Seventeen trials on a minibinder for a Myxococcota S1-family peptidase domain

The target is a Peptidase S1 domain-containing protein from Myxococcota, and the sequence used may be one domain of it. The S1 family is the one that includes trypsin and chymotrypsin. No binding result given here was measured; the structures and the outcomes alike were computed by models.

Target sequence: MPKLPALAALALLTLVGCQPETPSPPEASSTDVELLAAGFFVHPRGIVRPYCHGVLTDERFVLTAERCVSRVDPRELSFAVGGDGGYEMPVTERVDSGDGLVRLRLAAPLERGVPAFAPGPSPRTGDRLSVIAFTHTAAQEETPDARRYLVEVVEVRNDVLVADLRRGEPGCHGDFGAAAYDGGALVAIVSGTEAGGPTHPTSEVCRTRLLLTPLATANVR

The site is a mixed surface. A greasy strip runs along the target's strands through F40, V42, I47 and V48 and continues into P50 and Y51, with F176 nearby. Around it lie several arginines, R45, R49, R67, R71 and R207, so much of the site is positively charged. On another side a loop from H136 to P144 offers exposed backbone and two acids, E141 and E142, while E76 and E88 add negative charge elsewhere.

The binder is a minibinder of 89 residues.

Starting binder sequence: MSLRDLSEDEADLVLYVFDLLFLNGILVYDPDEGSLTTSSGIKIRVGASATLEVDGIRVRVTNVSRTVFIFRIEAPDRVIVFPIFARKR

In the starting model, the binder's first helix did most of the work. Its F18, F22 and L23 lay against the greasy strip and its neighbors, L15 sat by R49, P50 and C52, and the acids E8, D12 and D19 paired with target arginines. The binder's last strand ran beside the target's V48, and R87, just after it, paired with E88. Each trial below was compared with the incumbent, meaning the best design so far.

Trial 1 was D12E, on the first helix. D12 formed a salt bridge with the target's R67. Taken on its own, D12E appeared to favor binding in the predictions, and it became the incumbent. E12 kept the salt bridge with R67, and small contacts shifted elsewhere: the binder's L3 now touched P50, while A11 lost its contact with F176. The longer acid may simply reach the arginine more comfortably, though the contacts themselves show little difference at this position.

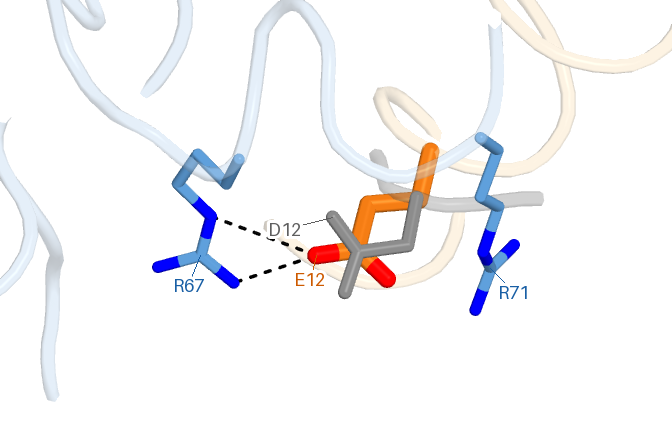
D12E in close-up, with the old side chain in gray, the new one in orange and the target's R67 and R71 in blue. In every panel, a dashed line is a polar contact in that particular model; the discussion ignores those that don't recur across predictions.

Trial 2 was V68K, on strand 6 of the binder, at the edge of the interface. V68 had only a marginal contact with the target's A139. Against the incumbent, V68K was predicted to leave a poorer binder, and it was dropped. That is surprising from the contacts, because K68 gained side-chain hydrogen bonds to the backbone of A138 and Q140 and lay against E141 as well. Some contacts were lost at the far end, including those of L3 with P50 and R4 with T135, but nothing in the model clearly accounts for the result.

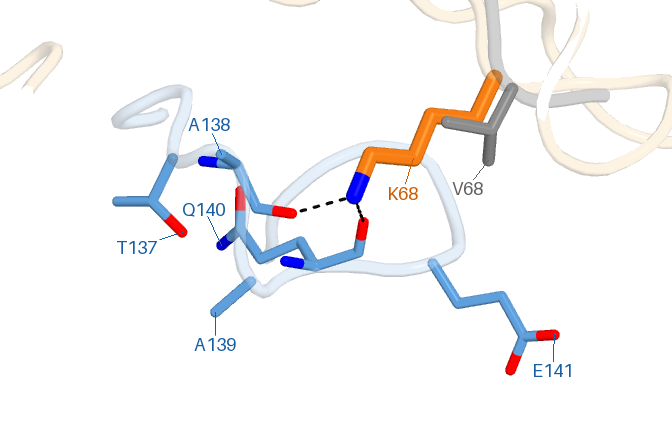
V68K in close-up, with the target's T137, A138, A139, Q140 and E141.

Trial 3 was F85Y, on the binder's last strand. F85 shared a backbone-to-backbone hydrogen bond with the target's V48, and its ring rested on V48, H136 and A138. The binder bearing F85Y was predicted to engage the target about as tightly as the incumbent did, so the incumbent stayed. Y85 kept the backbone bond to V48 and added a side-chain hydrogen bond to the backbone of T137, but the ring's earlier packing was no longer seen. A polar gain may have offset a greasy loss.

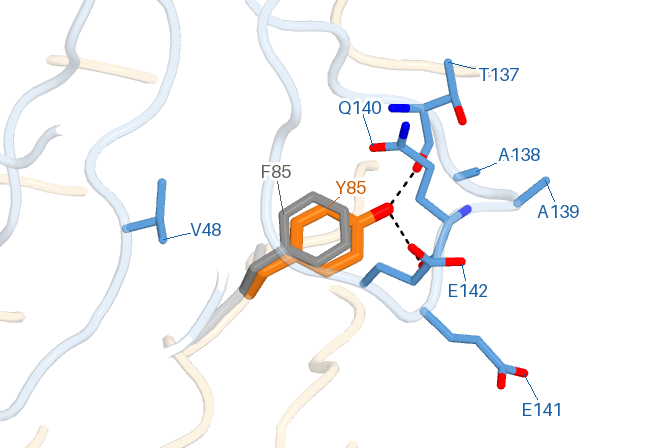
F85Y in close-up, with the target's V48, T137, A138, A139, Q140, E141 and E142.

Trial 4 was R87P, in the loop after that strand. R87 made a salt bridge with the target's E88, a backbone-to-backbone hydrogen bond with G46, and contacts along F40, V42 and A80. For R87P, predicted affinity for the target worsened, and the incumbent was kept. P87 still lay against F40, V42 and V48, but the salt bridge and the bond to G46 were both gone, and the whole binder shifted in its modelled pose. Proline carries no charge, so it could not answer E88, which is the likeliest part of the cost.

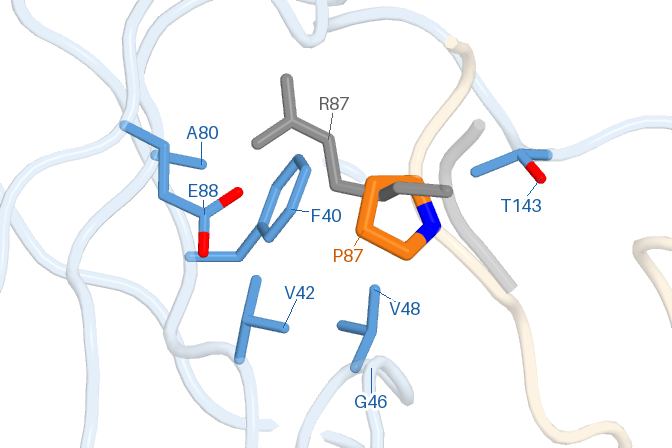
R87P in close-up, with the target's F40, V42, G46, V48, A80, E88 and T143.

Trial 5 joined two mutations, D5Q + E8D. D5, in the loop before the first helix, made a hydrogen bond from its backbone to the target's H173. E8, at the start of the helix, formed a salt bridge with R67, hydrogen-bonded to T193 and lay against R67 and F176. Introduced together, D5Q + E8D gave a predicted affinity that was improved, and the pair was carried forward. Q5 now touched C172 and C206. D8 kept the salt bridge with R67 and was held more fully at T193, by hydrogen bonds from both its side chain and its backbone. A shorter acid may fit closer to T193 without giving up its charge, but the two mutations were never separated, so neither can be credited alone.

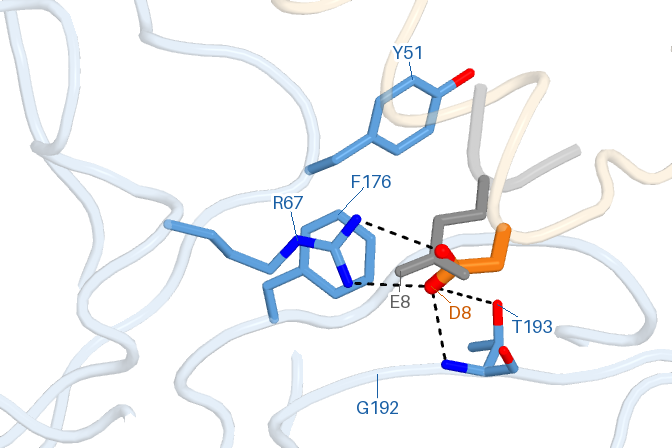
E8D in close-up, with the target's Y51, R67, F176, G192 and T193.

Trial 6 was S7D + F22L. S7, in the loop leading into the helix, only grazed T193. F22, on the helix, set its ring against I47 of the greasy strip. Taken together, S7D + F22L appeared to disfavor binding strongly in the predictions, and the incumbent stood. D7 had a marginal contact with R207, and L22 had little more than that with I47. The smaller, non-aromatic leucine probably filled the space by I47 less well, though the pair was tested only as a pair and the lost contacts look modest beside so large a drop.

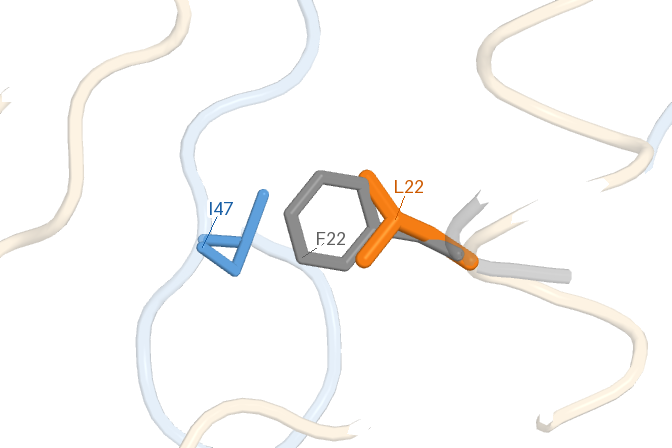
F22L in close-up, with the target's I47.

Trial 7 was E12K + V68I. E12 was then in salt bridges with both R67 and R71, and V68 made slight contact with E141. Against the incumbent, E12K + V68I was predicted to leave a far poorer binder, and it was set aside. I68 did gain contact with A139 and Q140, whereas K12 kept only a trace of contact with R67. Putting a positive charge beside two arginines would be expected to repel them, and that is the probable main cost, though the pair leaves the share of each mutation open.

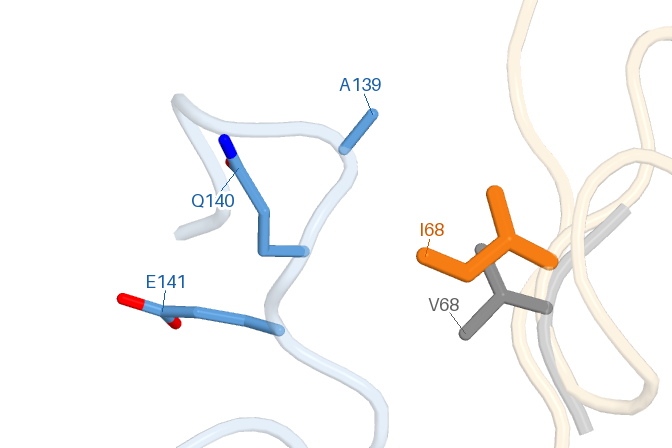
V68I in close-up, with the target's A139, Q140 and E141.

Trial 8 was D19R + F82L. D19, midway along the helix, made salt bridges with R49 and R71. F82, on the last strand, lay close to Y51 with only slight contact. The binder bearing D19R + F82L was predicted to engage the target far less tightly than the incumbent, which was retained. The model did not settle on a dependable placement for this variant, so its new contacts cannot be read. Swapping an acid for a base in front of R49 and R71 offers a plausible reason, with F82L as an unseparated companion.

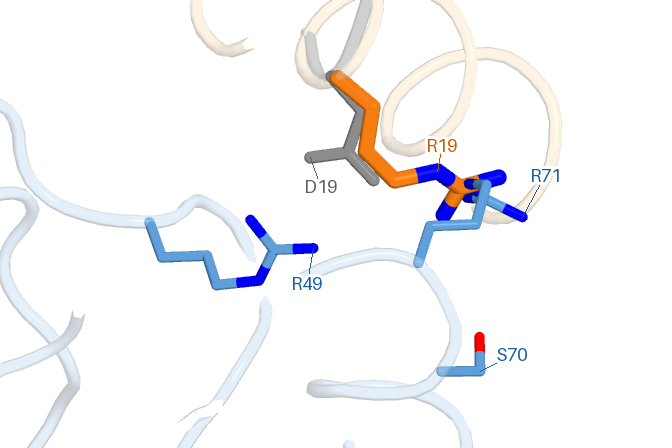
D19R in close-up, with the variant laid onto the earlier design's pose and the target's R49, S70 and R71.

Trial 9 was A11I + V68K, which brought the lysine from trial 2 back in a changed design. A11, on the helix, touched F176, and V68 still made slight contact with E141. For A11I + V68K, predicted affinity for the target improved, and the design became the incumbent. I11 reached Y51 and H173 as well as F176, and K68 again hydrogen-bonded through its side chain to the backbone of A138 and Q140. Elsewhere, Q5 gained a hydrogen bond to T208, while E12 lost its salt bridge with R71. The bulkier isoleucine probably covers more of the greasy patch. A11I was not tried alone, and V68K had done worse by itself in an earlier design, so the gain belongs to the combination.

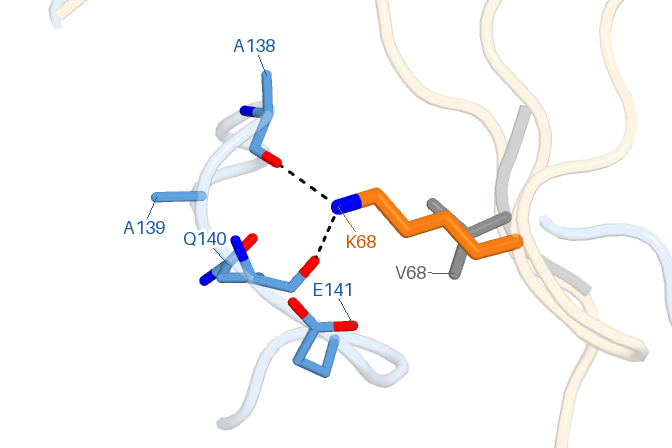
V68K in close-up, with the target's A138, A139, Q140 and E141.

Trial 10 was L3I, in the loop near the binder's start. L3 rested on T137 and A138. Introduced into the binder, L3I gave a predicted affinity that was essentially conserved, and the incumbent was unchanged. I3 kept its contact with A138 and lost the one with T137. Leucine and isoleucine are matched in size and greasiness, so a small effect is easy to accept.

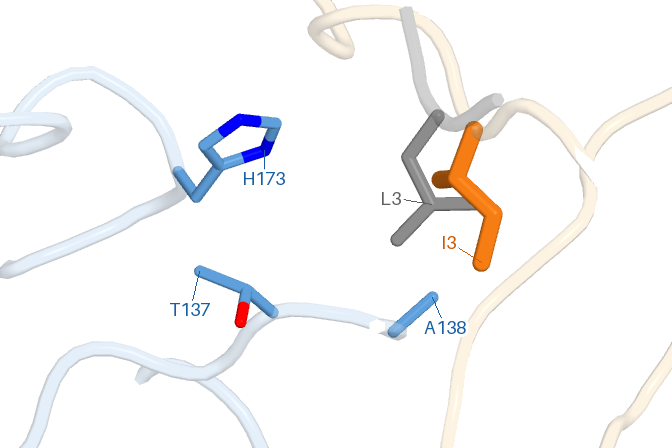
L3I in close-up, with the target's T137, A138 and H173.

Trial 11 was Q5E + T67V. Q5 was using its side chain to hydrogen-bond to the backbone of R207 and to T208, and T67, in a loop, only grazed E141. Taken together, Q5E + T67V appeared to be close to binding-neutral in the predictions, so nothing was carried forward. E5 kept the bond to T208, lost the one to the backbone of R207 and came to rest against H173, while V67 grazed E141 as the threonine had. Glutamate is close to glutamine in size and also polar, which may be why the swap was tolerated.

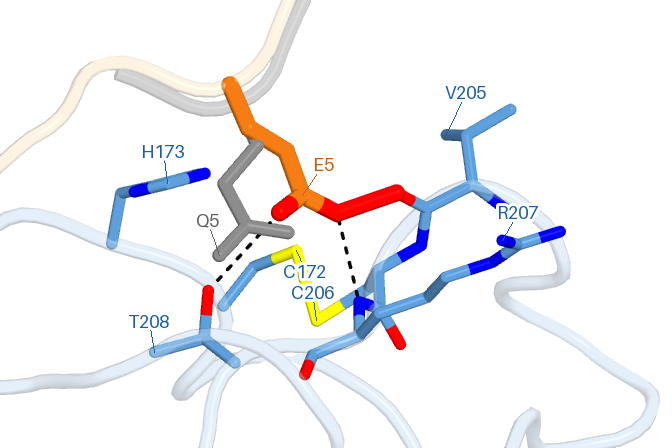
Q5E in close-up, with the target's C172, H173, V205, C206, R207 and T208.

Trial 12 was L15M, on the helix. L15 sat against R49, P50 and C52. Against the incumbent, L15M was predicted to leave a poorer binder, and it was rejected. M15 still met R49 and C52 but no longer P50, and contacts also went missing farther off, between Q5 and T208 and between F82 and Y51. Methionine is greasy too, but it is more flexible than leucine and may fill this spot less firmly.

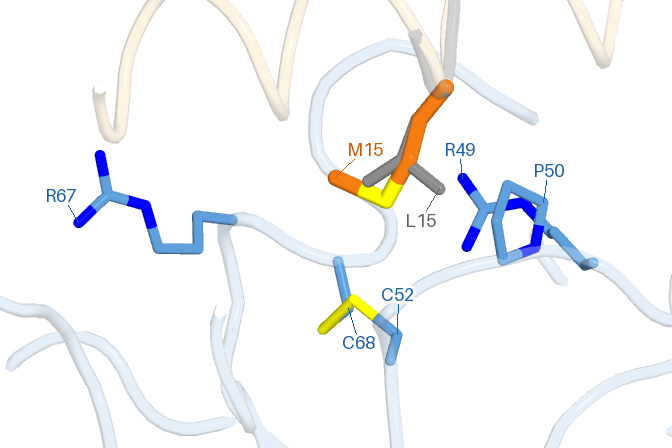
L15M in close-up, with the target's R49, P50, C52, R67 and C68.

Trial 13 was L6K + D19Q. L6, in the loop before the helix, covered Y51. D19 made a salt bridge with R49, hydrogen-bonded to H43 and lay against H43 and V72. The binder bearing L6K + D19Q was predicted to engage the target less tightly than the incumbent, which stayed in place. K6 exchanged the contact with Y51 for a hydrogen bond to H173. Q19 could still hydrogen-bond to R49, but without a charge it could not form the salt bridge. That loss and the uncovering of Y51 may both have counted, and the trial cannot divide them.

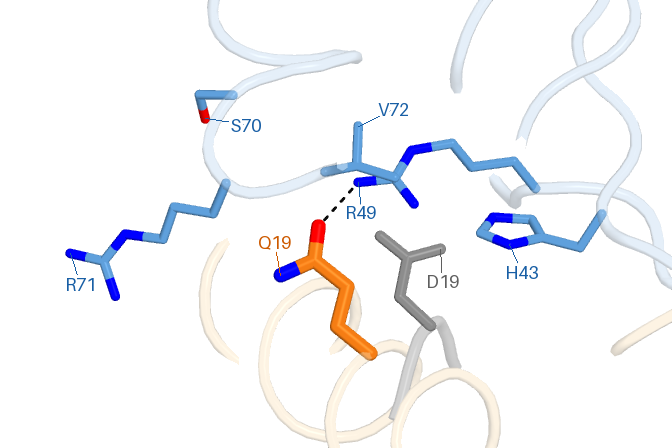
D19Q in close-up, with the target's H43, R49, S70, R71 and V72.

Trial 14 was F18Y + P83V. F18, on the helix, was buried among H43, I47, V48, R49 and P50, and P83, on the last strand, touched T137 and A138. For F18Y + P83V, predicted affinity for the target worsened, and neither mutation was kept. Y18 held most of the packing and added side-chain hydrogen bonds to the backbone of H43 and I47, while V83 kept A138 only. D19 lost its contacts with H43. A polar hydroxyl in a greasy pocket may cost more than its new bonds return, but the pairing leaves that unproven.

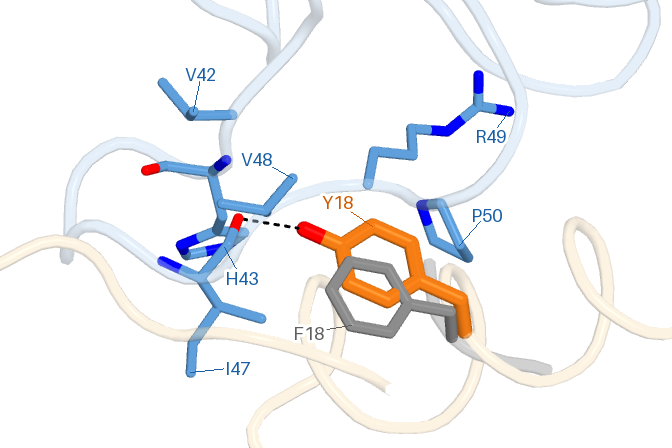
F18Y in close-up, with the target's V42, H43, I47, V48, R49 and P50.

Trial 15 was E12V + L23Q. E12 was in a salt bridge with R67, and L23, farther along the helix, lay against H43 and E76. Introduced together, E12V + L23Q gave a predicted affinity that was severely compromised, and the incumbent remained. V12 only grazed R67, Q23 held no lasting contact with the target, and the modelled pose shifted. One mutation removed a charge facing an arginine and the other put a polar group where a greasy one had been, so either or both could be responsible.

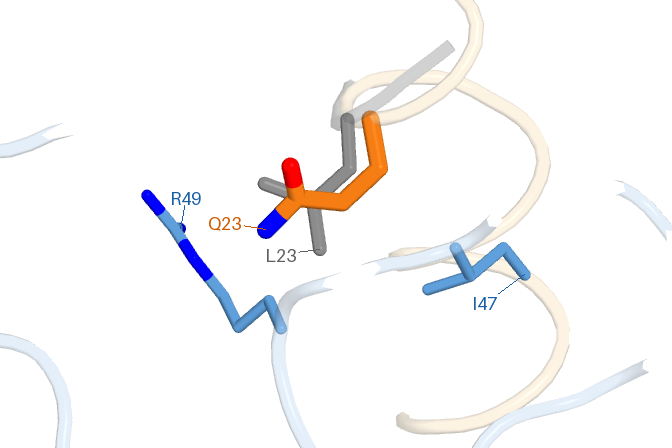
L23Q in close-up, with the old binder laid onto the new pose and the target's I47 and R49.

Trial 16 was D19F. D19 again had its salt bridge with R49, its hydrogen bond to H43 and its contacts with H43 and V72. Taken on its own, D19F appeared to disfavor binding strongly in the predictions, and it was discarded. The placement of this variant was too uncertain for its contacts to be trusted. Phenylalanine has no charge to offer R49, which is a sufficient reason to expect a loss here.

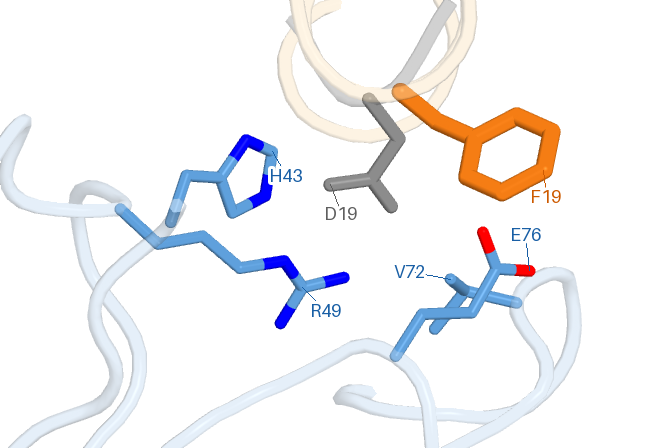
D19F in close-up, with the variant laid onto the earlier design's pose and the target's H43, R49, V72 and E76.

Trial 17 was Q5D. Q5 was hydrogen-bonding through its side chain to the backbone of R207 and to T208. Against the incumbent, Q5D was predicted to leave the binder about unchanged, so the incumbent was kept. D5 retained the bond to the backbone of R207 and lost the one to T208. The shorter side chain may explain that lost bond, which seems to matter little to the prediction.

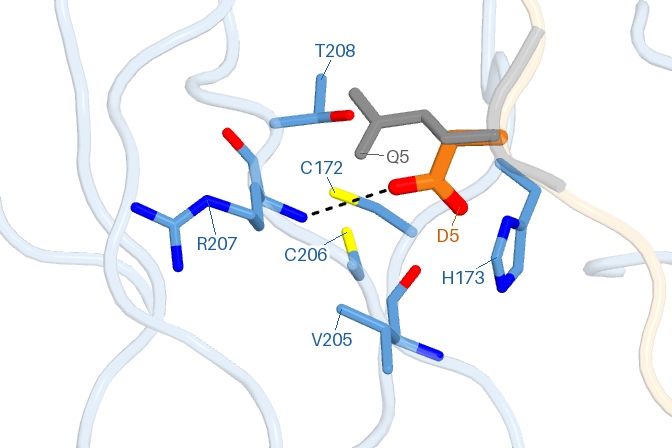
Q5D in close-up, with the target's C172, H173, V205, C206, R207 and T208.

The run ended with the design from trial 9 as its best. It carries D5Q, E8D, A11I, D12E and V68K relative to the start, and it was predicted to be a far better binder than the starting design.

Final binder sequence: MSLRQLSDDEIELVLYVFDLLFLNGILVYDPDEGSLTTSSGIKIRVGASATLEVDGIRVRVTNVSRTKFIFRIEAPDRVIVFPIFARKR

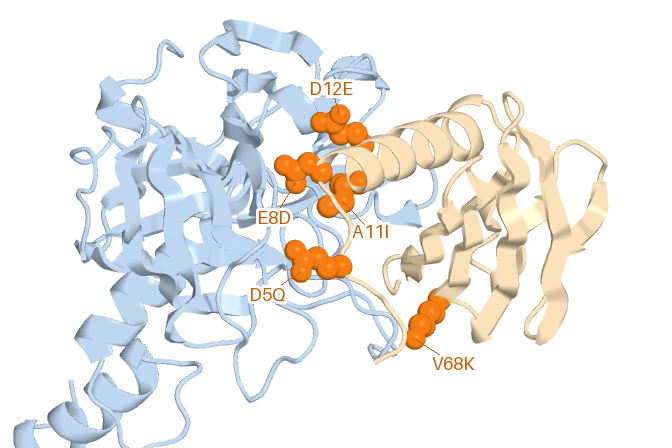
The whole final complex, with the target in pale blue, the binder in pale orange and the side chains that differ from the start as orange spheres.

What the predictions favor for this target is, first, a helix with acids facing its arginines. Position 12 wants glutamate near R67: it was predicted better than aspartate in a direct comparison, and the pairs that put lysine or valine there fell far behind. Position 19 wants aspartate near R49 and H43. Phenylalanine alone was much worse there, and arginine and glutamine also did poorly, each with a partner. Position 8 carries an acid in every design, and aspartate served well beside R67 and T193, although it arrived together with D5Q.

Between those acids, the helix needs greasy side chains of the right shape. Leucine at 15 was favored over methionine in a clean test. Phenylalanine at 18 and 22 and leucine at 23 are best kept, as is leucine at 6 over Y51, though the evidence for all of these comes from paired mutations. Isoleucine at 11 appears to suit the patch formed by Y51, H173 and F176, with the same reservation.

At the far end, arginine at 87 should stay to meet E88, and proline should be avoided there. Lysine at 68 is a matter of context, since it was predicted to hurt alone in an early design and to belong to a better one later, alongside A11I. Some positions are forgiving: 85 accepted tyrosine for phenylalanine, 3 accepted isoleucine for leucine, and 5 accepted glutamine, glutamate or aspartate with little predicted change in the final design. Above all, the predictions advise against placing positive charge, or no charge at all, where the helix faces R49 and R67, and against trimming or adding polarity to the greasy face between them.